Target: Cupin type-2 domain-containing protein from unclassified Pedobacter (possibly a single domain of it): MNSFWLFNSKLEIIGDLERTGTAFDIVEGIFPPGTQSPVHIHSQYSETIYVVEGNLTVYIPGESKELKAGDTYFIPTNVPHCLINPSTDASCKALAVASTNGFSKLIRAVGLPVVEGEDSPAGQHDMALAMQIMAEVGDSIIAPPGSRP

Starting design, a 92-residue minibinder: MKLTKEEIEKVKKKLKFAHEQKKLLEAWLNAAETGDYEGAKAATGLEDVELPSEEEFKKWLKENIKNFEEGIEGLKEVEKKLKKKLEEAAKQ

This is the structural model for those sequences.
Amino acid sequence: MNSFWLFNSKLEIIGDLERTGTAFDIVEGIFPPGTQSPVHIHSQYSETIYVVEGNLTVYIPGESKELKAGDTYFIPTNVPHCLINPSTDASCKALAVASTNGFSKLIRAVGLPVVEGEDSPAGQHDMALAMQIMAEVGDSIIAPPGSRP
Amino acid sequence: MKLTKEEIEKVKKKLKFAHEQKKLLEAWLNAAETGDYEGAKAATGLEDVELPSEEEFKKWLKENIKNFEEGIEGLKEVEKKLKKKLEEAAKQ
Repeated sequence: MNSFWLFNSKLEIIGDLERTGTAFDIVEGIFPPGTQSPVHIHSQYSETIYVVEGNLTVYIPGESKELKAGDTYFIPTNVPHCLINPSTDASCKALAVASTNGFSKLIRAVGLPVVEGEDSPAGQHDMALAMQIMAEVGDSIIAPPGSRP
Repeated sequence: MKLTKEEIEKVKKKLKFAHEQKKLLEAWLNAAETGDYEGAKAATGLEDVELPSEEEFKKWLKENIKNFEEGIEGLKEVEKKLKKKLEEAAKQ
């Protein structure tokens, strides 16, 4: 199983230690219109975003960058950021390349398997487990969804 | 005995991280309740942060603080069991 719902986003693990034997992750995400991540930090890996389709806005302290199909953005380790799909009616598809397997570990542990014909089971994640995995991979949430760093 | 000590240290690191996360959320909740945002901005380093609506913000914070409380309680139970296991091994 390599496709998961995580907080209303549909994620596919294209490559990680389990699927492809790699020490880095490649994850494809489909982000519904208006999706807003919390402001968060990855203390153990960097992240490169490549937008495949639609639009994605990246915020870091003091900067915002609007990405369209073909654009990239590099988020260094320990940089607070959030990702926003600014569209009201279109999904965004993007790749995330993480420099370790931290992202895929979270997805595989906390993500809910995609079931054909079913929507995201928002509010059904094991949040105690999510907290433990975040602690393990060094991910922290520092402001709620809807915040801008 | 060595493996048990390593497991205890891993749980302690998770607890420390989880307590720090909960503290950040509590700082935001206190800011939303009192209108004094200086403490939360200092704790997070986000001086120019934009925040969502106050009611949605408080609701999300309260739910996530509860989730962290439950996760911390679970980790404390694991730590207690590991410490007891180590103590019993030391009696042998």

All structures here are computed, and every effect on binding is a prediction drawn from them, not a measurement.

## Step 1: F17E and G39A

The F17E/G39A variant has far lower predicted affinity than the starting design, and cannot be placed reliably on the target. F17, in binder helix 1, rests against target M134, A135, D139 and S140, where a helix leads into a strand. G39, in helix 2, has no lasting contact. Putting a charge on this partly greasy patch is the likelier problem, though the pair does not separate the effects.

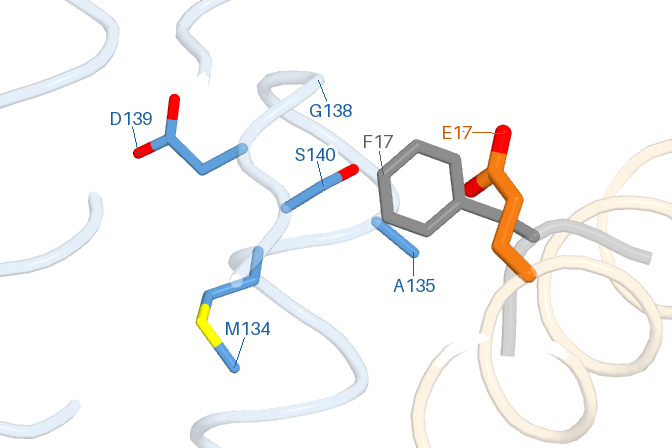
F17E beside target M134, A135, D139 and S140, with the old side chain gray, the new one orange and target residues blue. The close-ups each come from a single predicted structure, whose polar contacts are dashed; some don't hold up in repeat predictions, and the text doesn't count them.

## Step 2: L51F

Predicted affinity decreases sharply following L51F, and no dependable complex emerges. L51, in the binder loop before helix 3, only grazes target G146 and S147. So light a contact does not explain the result, though a rigid ring may distort the loop.

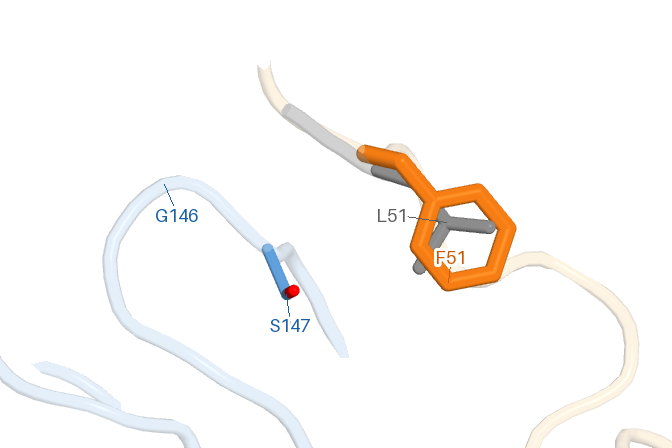
L51F near target G146 and S147.

## Step 3: T44V, L46N and F68I

Next come T44V, L46N and F68I, which greatly hurt predicted binding and leave the pose uncertain. Binder loop residues T44 and L46 both lie against target I142, with L46 also reaching P149, while F68 in helix 3 meets target M131. Removing a hydroxyl, making a leucine polar and shrinking an aromatic side chain could each disturb these nonpolar contacts.

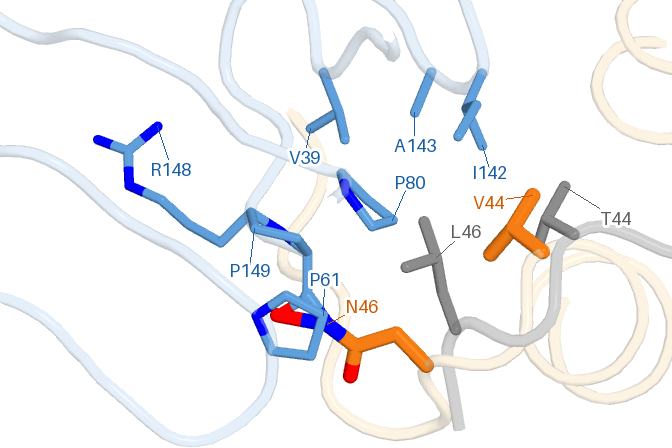
L46N and T44V near target I142, A143 and P149.

## Step 4: F17L, A18S and Q21M

Together, F17L, A18S and Q21M in helix 1 are expected to lower affinity greatly, with no trustworthy placement of the binder. Q21 normally touches target S140 and hydrogen-bonds to the backbone of target I141, which methionine cannot do in the same way. Leucine lacks the broad face of F17, and serine adds polarity where A18 brushes target M131. Any of these may contribute.

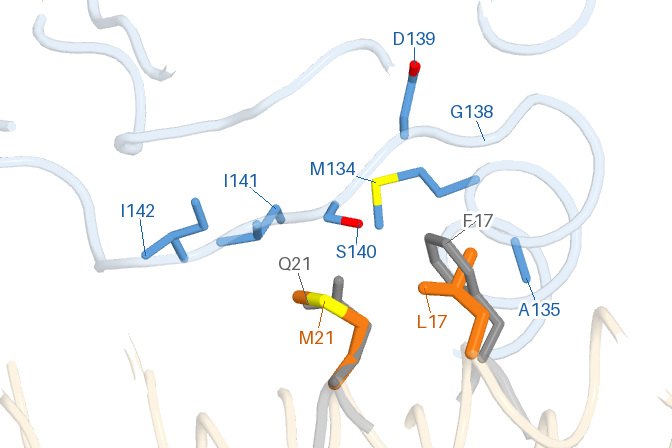
F17L and Q21M beside target M134, A135 and D139 through I142.

## Step 5: K14R and L24G

The K14R/L24G variant is predicted to be a weaker binder than the starting design. In helix 1, R14 keeps the lysine's contact with target A135 and adds a salt bridge to E136, but G24 gives up the leucine's contact with target I142.

Binder Q21 and W28 also lose their hydrogen bonds to the target strand's backbone, and F17 leaves target M134. Binder P52 and W60 gain contacts with target P144 and A143, respectively. The loosened grip on the strand seems to outweigh the gains.

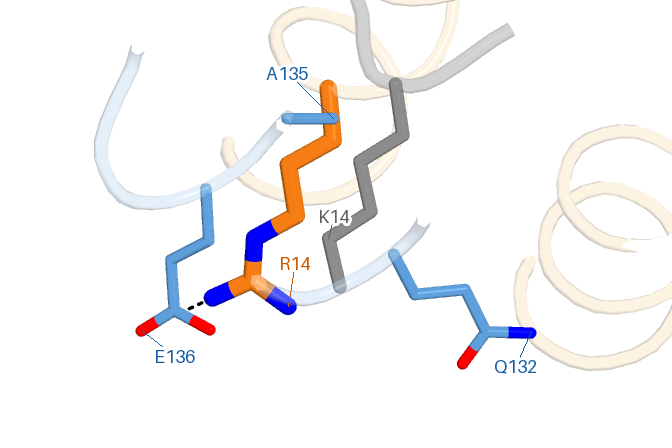
K14R beside target Q132, A135 and E136.

## Step 6: E9K

With E9K, predicted affinity stays about where it was. Neither side chain at this early helix 1 position engages the target steadily, which probably explains why the charge reversal matters little. The mutation is not kept.

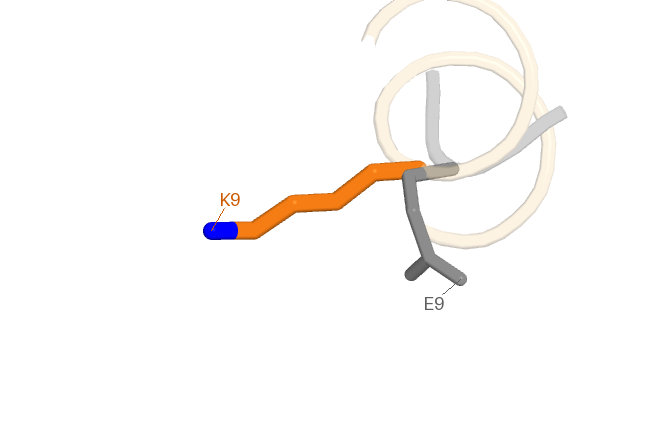
E9K, with no target residue close enough to show.

## Step 7: L46G

Variant L46G has far lower predicted affinity than the starting design and finds no reliable pose. Glycine removes the side chain that meets target I142 and P149 and makes the loop more flexible. In this sequence background, the leucine appears to help hold the loop against the target.

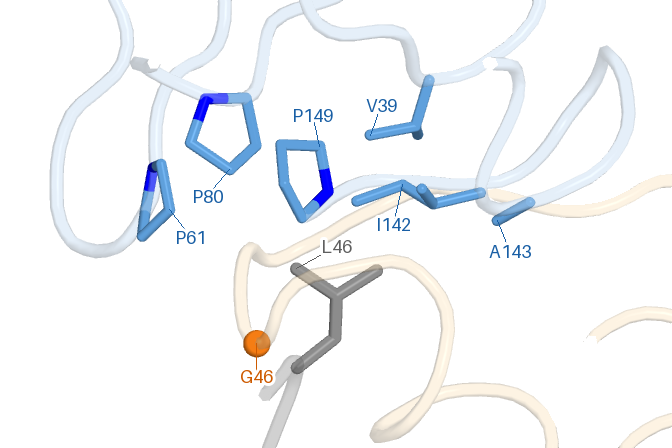
L46G laid onto the earlier design's pose, near target I142, A143 and P149.

## Step 8: F17E, L46S and V49A

Predicted affinity drops steeply following F17E, L46S and V49A, and the placement is again unresolved. The first two make hydrophobic contact residues polar, while V49A trims a loop residue that skims target S147, R148 and P149. Losing nonpolar surface on both helix 1 and the loop is a plausible cause. The starting design remains the best so far.

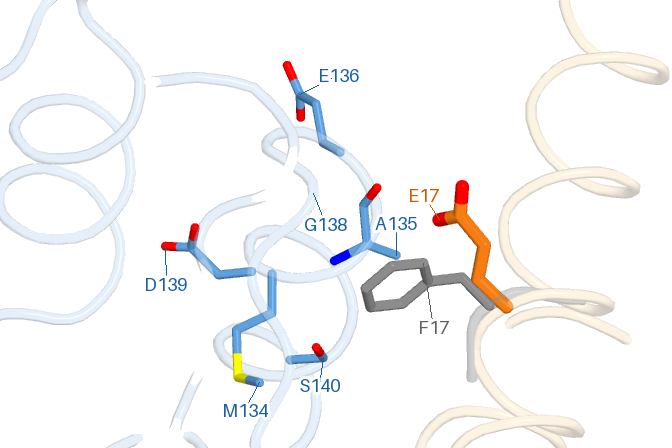
F17E laid onto the earlier design's pose, near target M134, A135, D139 and S140.

## Step 9: E50W and F57Y

Consider E50W with F57Y: the pair badly hurts predicted binding and yields no credible complex. Binder E50 lies against target R148, and their backbones share a hydrogen bond. F57, in helix 3, sits against target P144. Tryptophan replaces an acid beside an arginine with a bulky ring, and tyrosine adds a hydroxyl near a nonpolar contact. Either could be responsible.

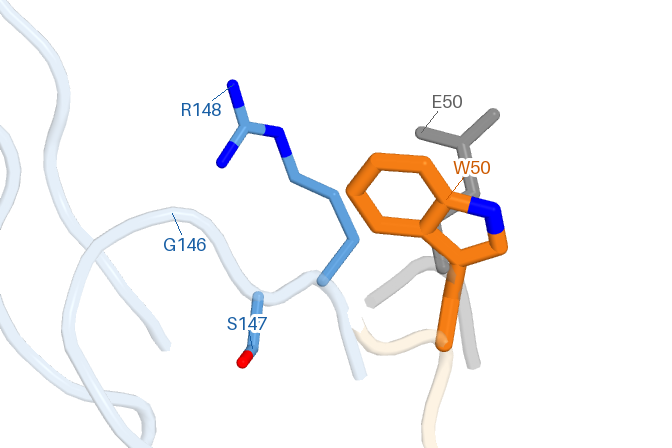
E50W near target G146, S147 and R148.

## Step 10: E20R and V78F

E20R and V78F in the binder are expected to raise affinity. Neither position 20 in helix 1 nor position 78 in helix 3 holds a steady target contact before or after, so the contacts do not explain the gain. Both mutations are carried forward in the new best design so far.

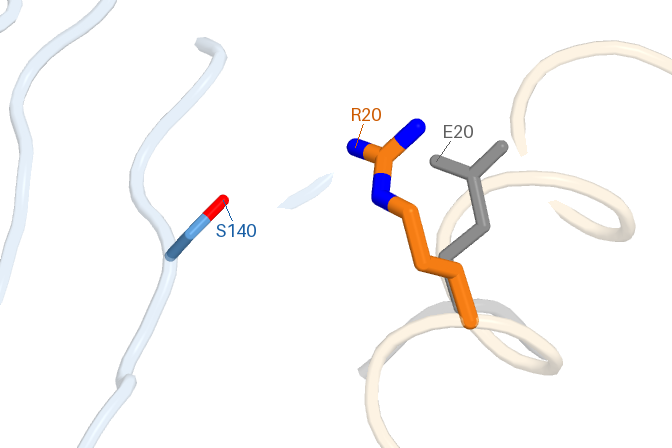
E20R near target S140.

## Step 11: F17K, T44Y and W60M

Against the best design so far, F17K/T44Y/W60M is a much weaker predicted binder, with no settled pose. Two aromatic side chains go: F17 at the target's helix-strand junction, and W60 in helix 3, which covers target I141, P144 and P145. Flexible replacements probably match these surfaces poorly. Tyrosine also adds bulk where T44 only just reaches target I142.

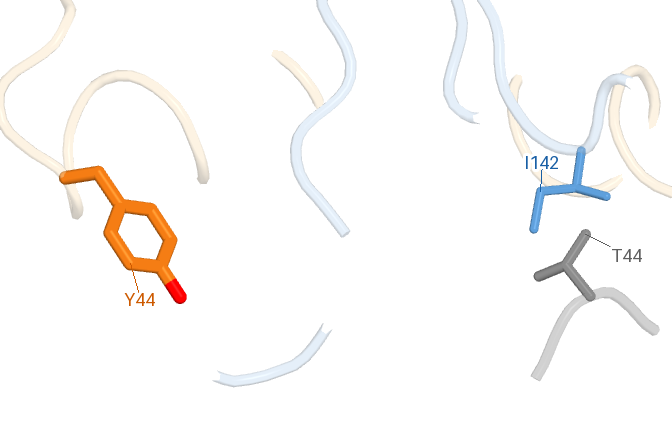
T44Y laid onto the earlier design's pose, near target I142.

## Step 12: A18G

With A18G, predicted affinity rises. Position 18 in helix 1 touches target M131 only lightly either way, but binder F17 and I72 now both contact that methionine, while F17 lets go of target D139. Glycine usually costs helix stability, yet here removing a methyl group may let its neighbors close around M131. The mutation is kept.

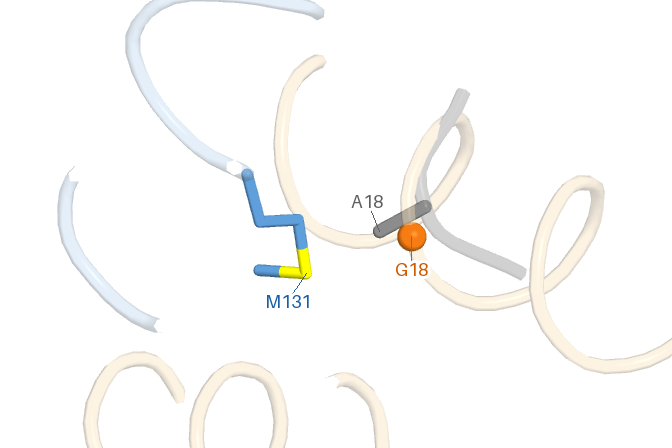
A18G beside target M131.

## Step 13: F17E

Variant F17E has far lower predicted affinity than the best design so far. The phenylalanine spans target M131, M134 and A135, whereas glutamate reaches only A135. Binder Q21 moves its hydrogen bond from the backbone of target I141 to that of D139, and binder L61 and K14 lose target P144 and Q132, respectively.

New polar links, from binder K14 to target E136 and binder G71 to target Q132, do not compensate. This lone mutation shows that position 17 matters, most likely because its ring covers nonpolar surface.

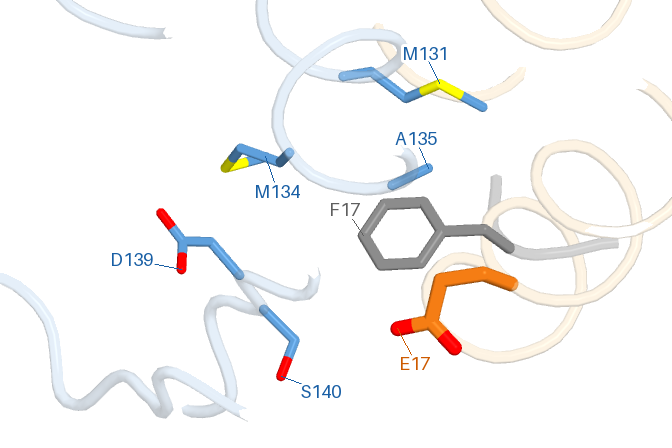
F17E beside target M131, M134, A135, D139 and S140.

## Step 14: F17E, K41Q and N67D

Predicted affinity decreases greatly following F17E, K41Q and N67D. E17 again retains only target A135, and binder L61 again loses target P144. Position 41 in helix 2 stays out of contact, and D67 in helix 3 touches target M127 as the asparagine did. F17E alone suffices for a large loss, so little can be concluded about the other two.

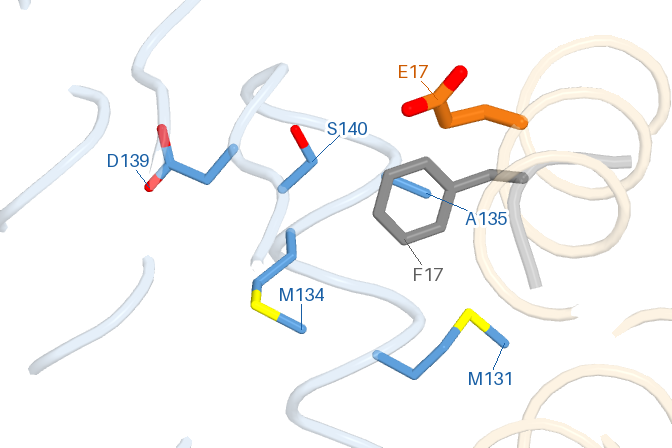
F17E near target M131, M134 and A135.

## Step 15: E50R, N67Q and G71E

Now take E50R, N67Q and G71E, which severely hurt predicted binding and leave no convincing pose. E50R puts a positive charge where the binder loop bonds to the backbone of target R148. In helix 3, N67Q lengthens the side chain against target M127, and G71E adds a charged one where glycine skims target A128 and M131. Repulsion and crowding are both plausible.

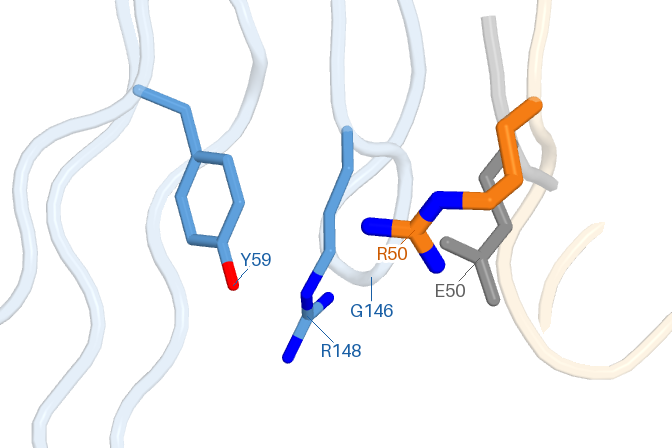
E50R laid onto the earlier design's pose, near target Y59, G146 and R148.

## Step 16: D48G and K66E

D48G and K66E are expected to lower affinity. Binder loop residue D48 brushes target R148, and glycine brushes both R148 and P149. Position 66 in helix 3 has no steady contact in either form. These contacts offer little explanation, though losing an acid near R148 might play a part.

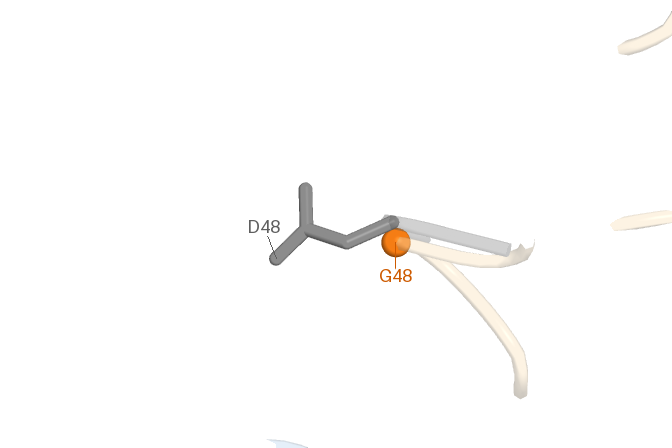
D48G, with no target residue close enough to show.

## Step 17: W28K, D48N and I72V

As a variant of the best design so far, W28K/D48N/I72V is predicted to bind far more weakly. W28 in helix 1 hydrogen-bonds to the backbone of target I142 and lies against A143, and lysine does neither. V72 in helix 3 only grazes the target M131 that isoleucine contacted fully, while N48 stays marginal.

The binder shifts: P52 and W60 gain target P144 and A143, but K14, F17 and Q21 lose target A135, M134 and S140, respectively. This suggests a loosened helix 1, although W28K is not tested alone.

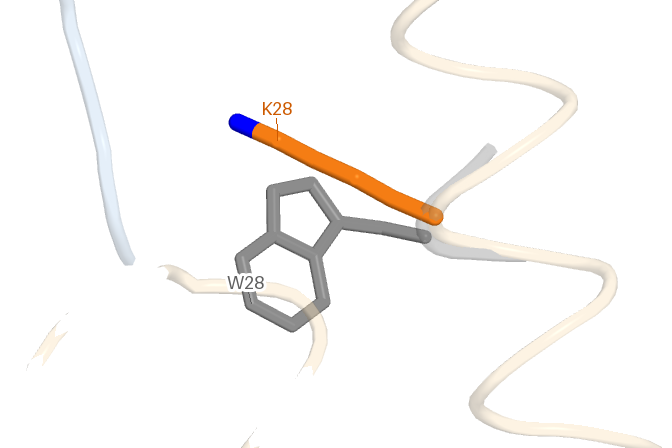
W28K with the old binder laid onto the new pose and no target residue close enough to show.

## Step 18: E33R, A40G and L46G

With E33R, A40G and L46G, predicted affinity rises, and all three are kept. Positions 33 in helix 1 and 40 in helix 2 make no steady target contact, and G46 gives up target I142 and P149. The pose shifts: binder K14 trades target Q132 and A135 for a salt bridge with E136, and F17 moves off target M131 and onto G138 and D139.

L46G alone was strongly unfavorable in the starting design, so its effect seems to depend on the surrounding sequence and pose. No single mutation can take the credit.

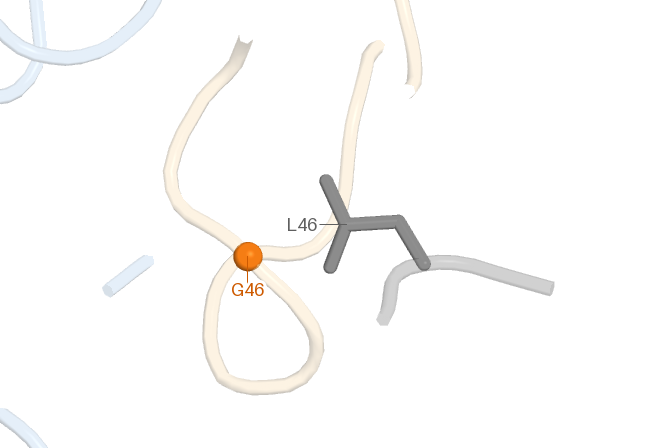
L46G with the old binder laid onto the new pose and no target residue close enough to show.

## The final design

The best design overall comes from step 18 and carries A18G, E20R, E33R, A40G, L46G and V78F. It is predicted to bind far better than the start, with a confidently modelled interface.

Final sequence: MKLTKEEIEKVKKKLKFGHRQKKLLEAWLNAARTGDYEGGKAATGGEDVELPSEEEFKKWLKENIKNFEEGIEGLKEFEKKLKKKLEEAAKQ

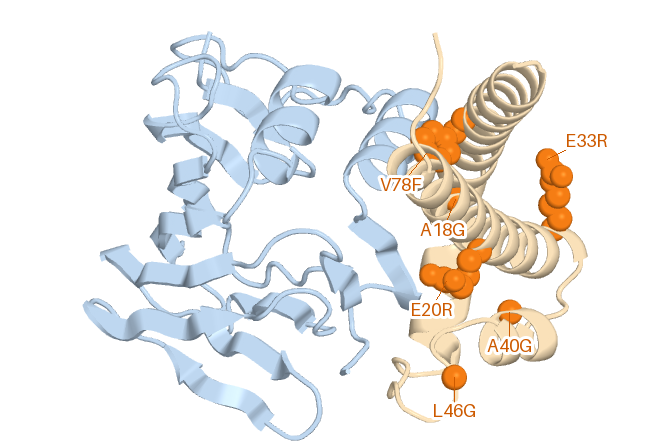
The final complex, with the target pale blue, the binder pale orange and side chains that differ from the start as orange spheres.

## What the target wants

The predictions favor hydrophobic cover along the target's helix, strand and proline-rich loop from M127 to P149. The clearest case is phenylalanine at binder position 17, over target A135 and G138 to S140. In the final model, binder L24 and W28 cover the strand around target I142, while P52, F57 and W60 surround target P144. Binder L25 and L75 meet target M131, and F78 now reaches A135 and E136. Apart from F17, these residues are supported by contacts or combined mutations only.

Polar links complete the modelled interface. Binder Q21 bonds to the backbone of target I141, binder G45 and E50 pair backbones with target I142 and R148, and binder K14 forms a salt bridge with target E136. Glycine is favored over alanine at binder position 18, while glycine at 46 is favorable only alongside other changes.

The predictions disfavor glutamate at binder position 17 and phenylalanine at 51. Less directly, they argue against stripping the large side chains at 24, 28 and 60, replacing the amide at 21, or putting bulk or positive charge at 50. An added salt bridge does not appear to repay lost nonpolar cover when the hydrogen bond to target I141 goes with it.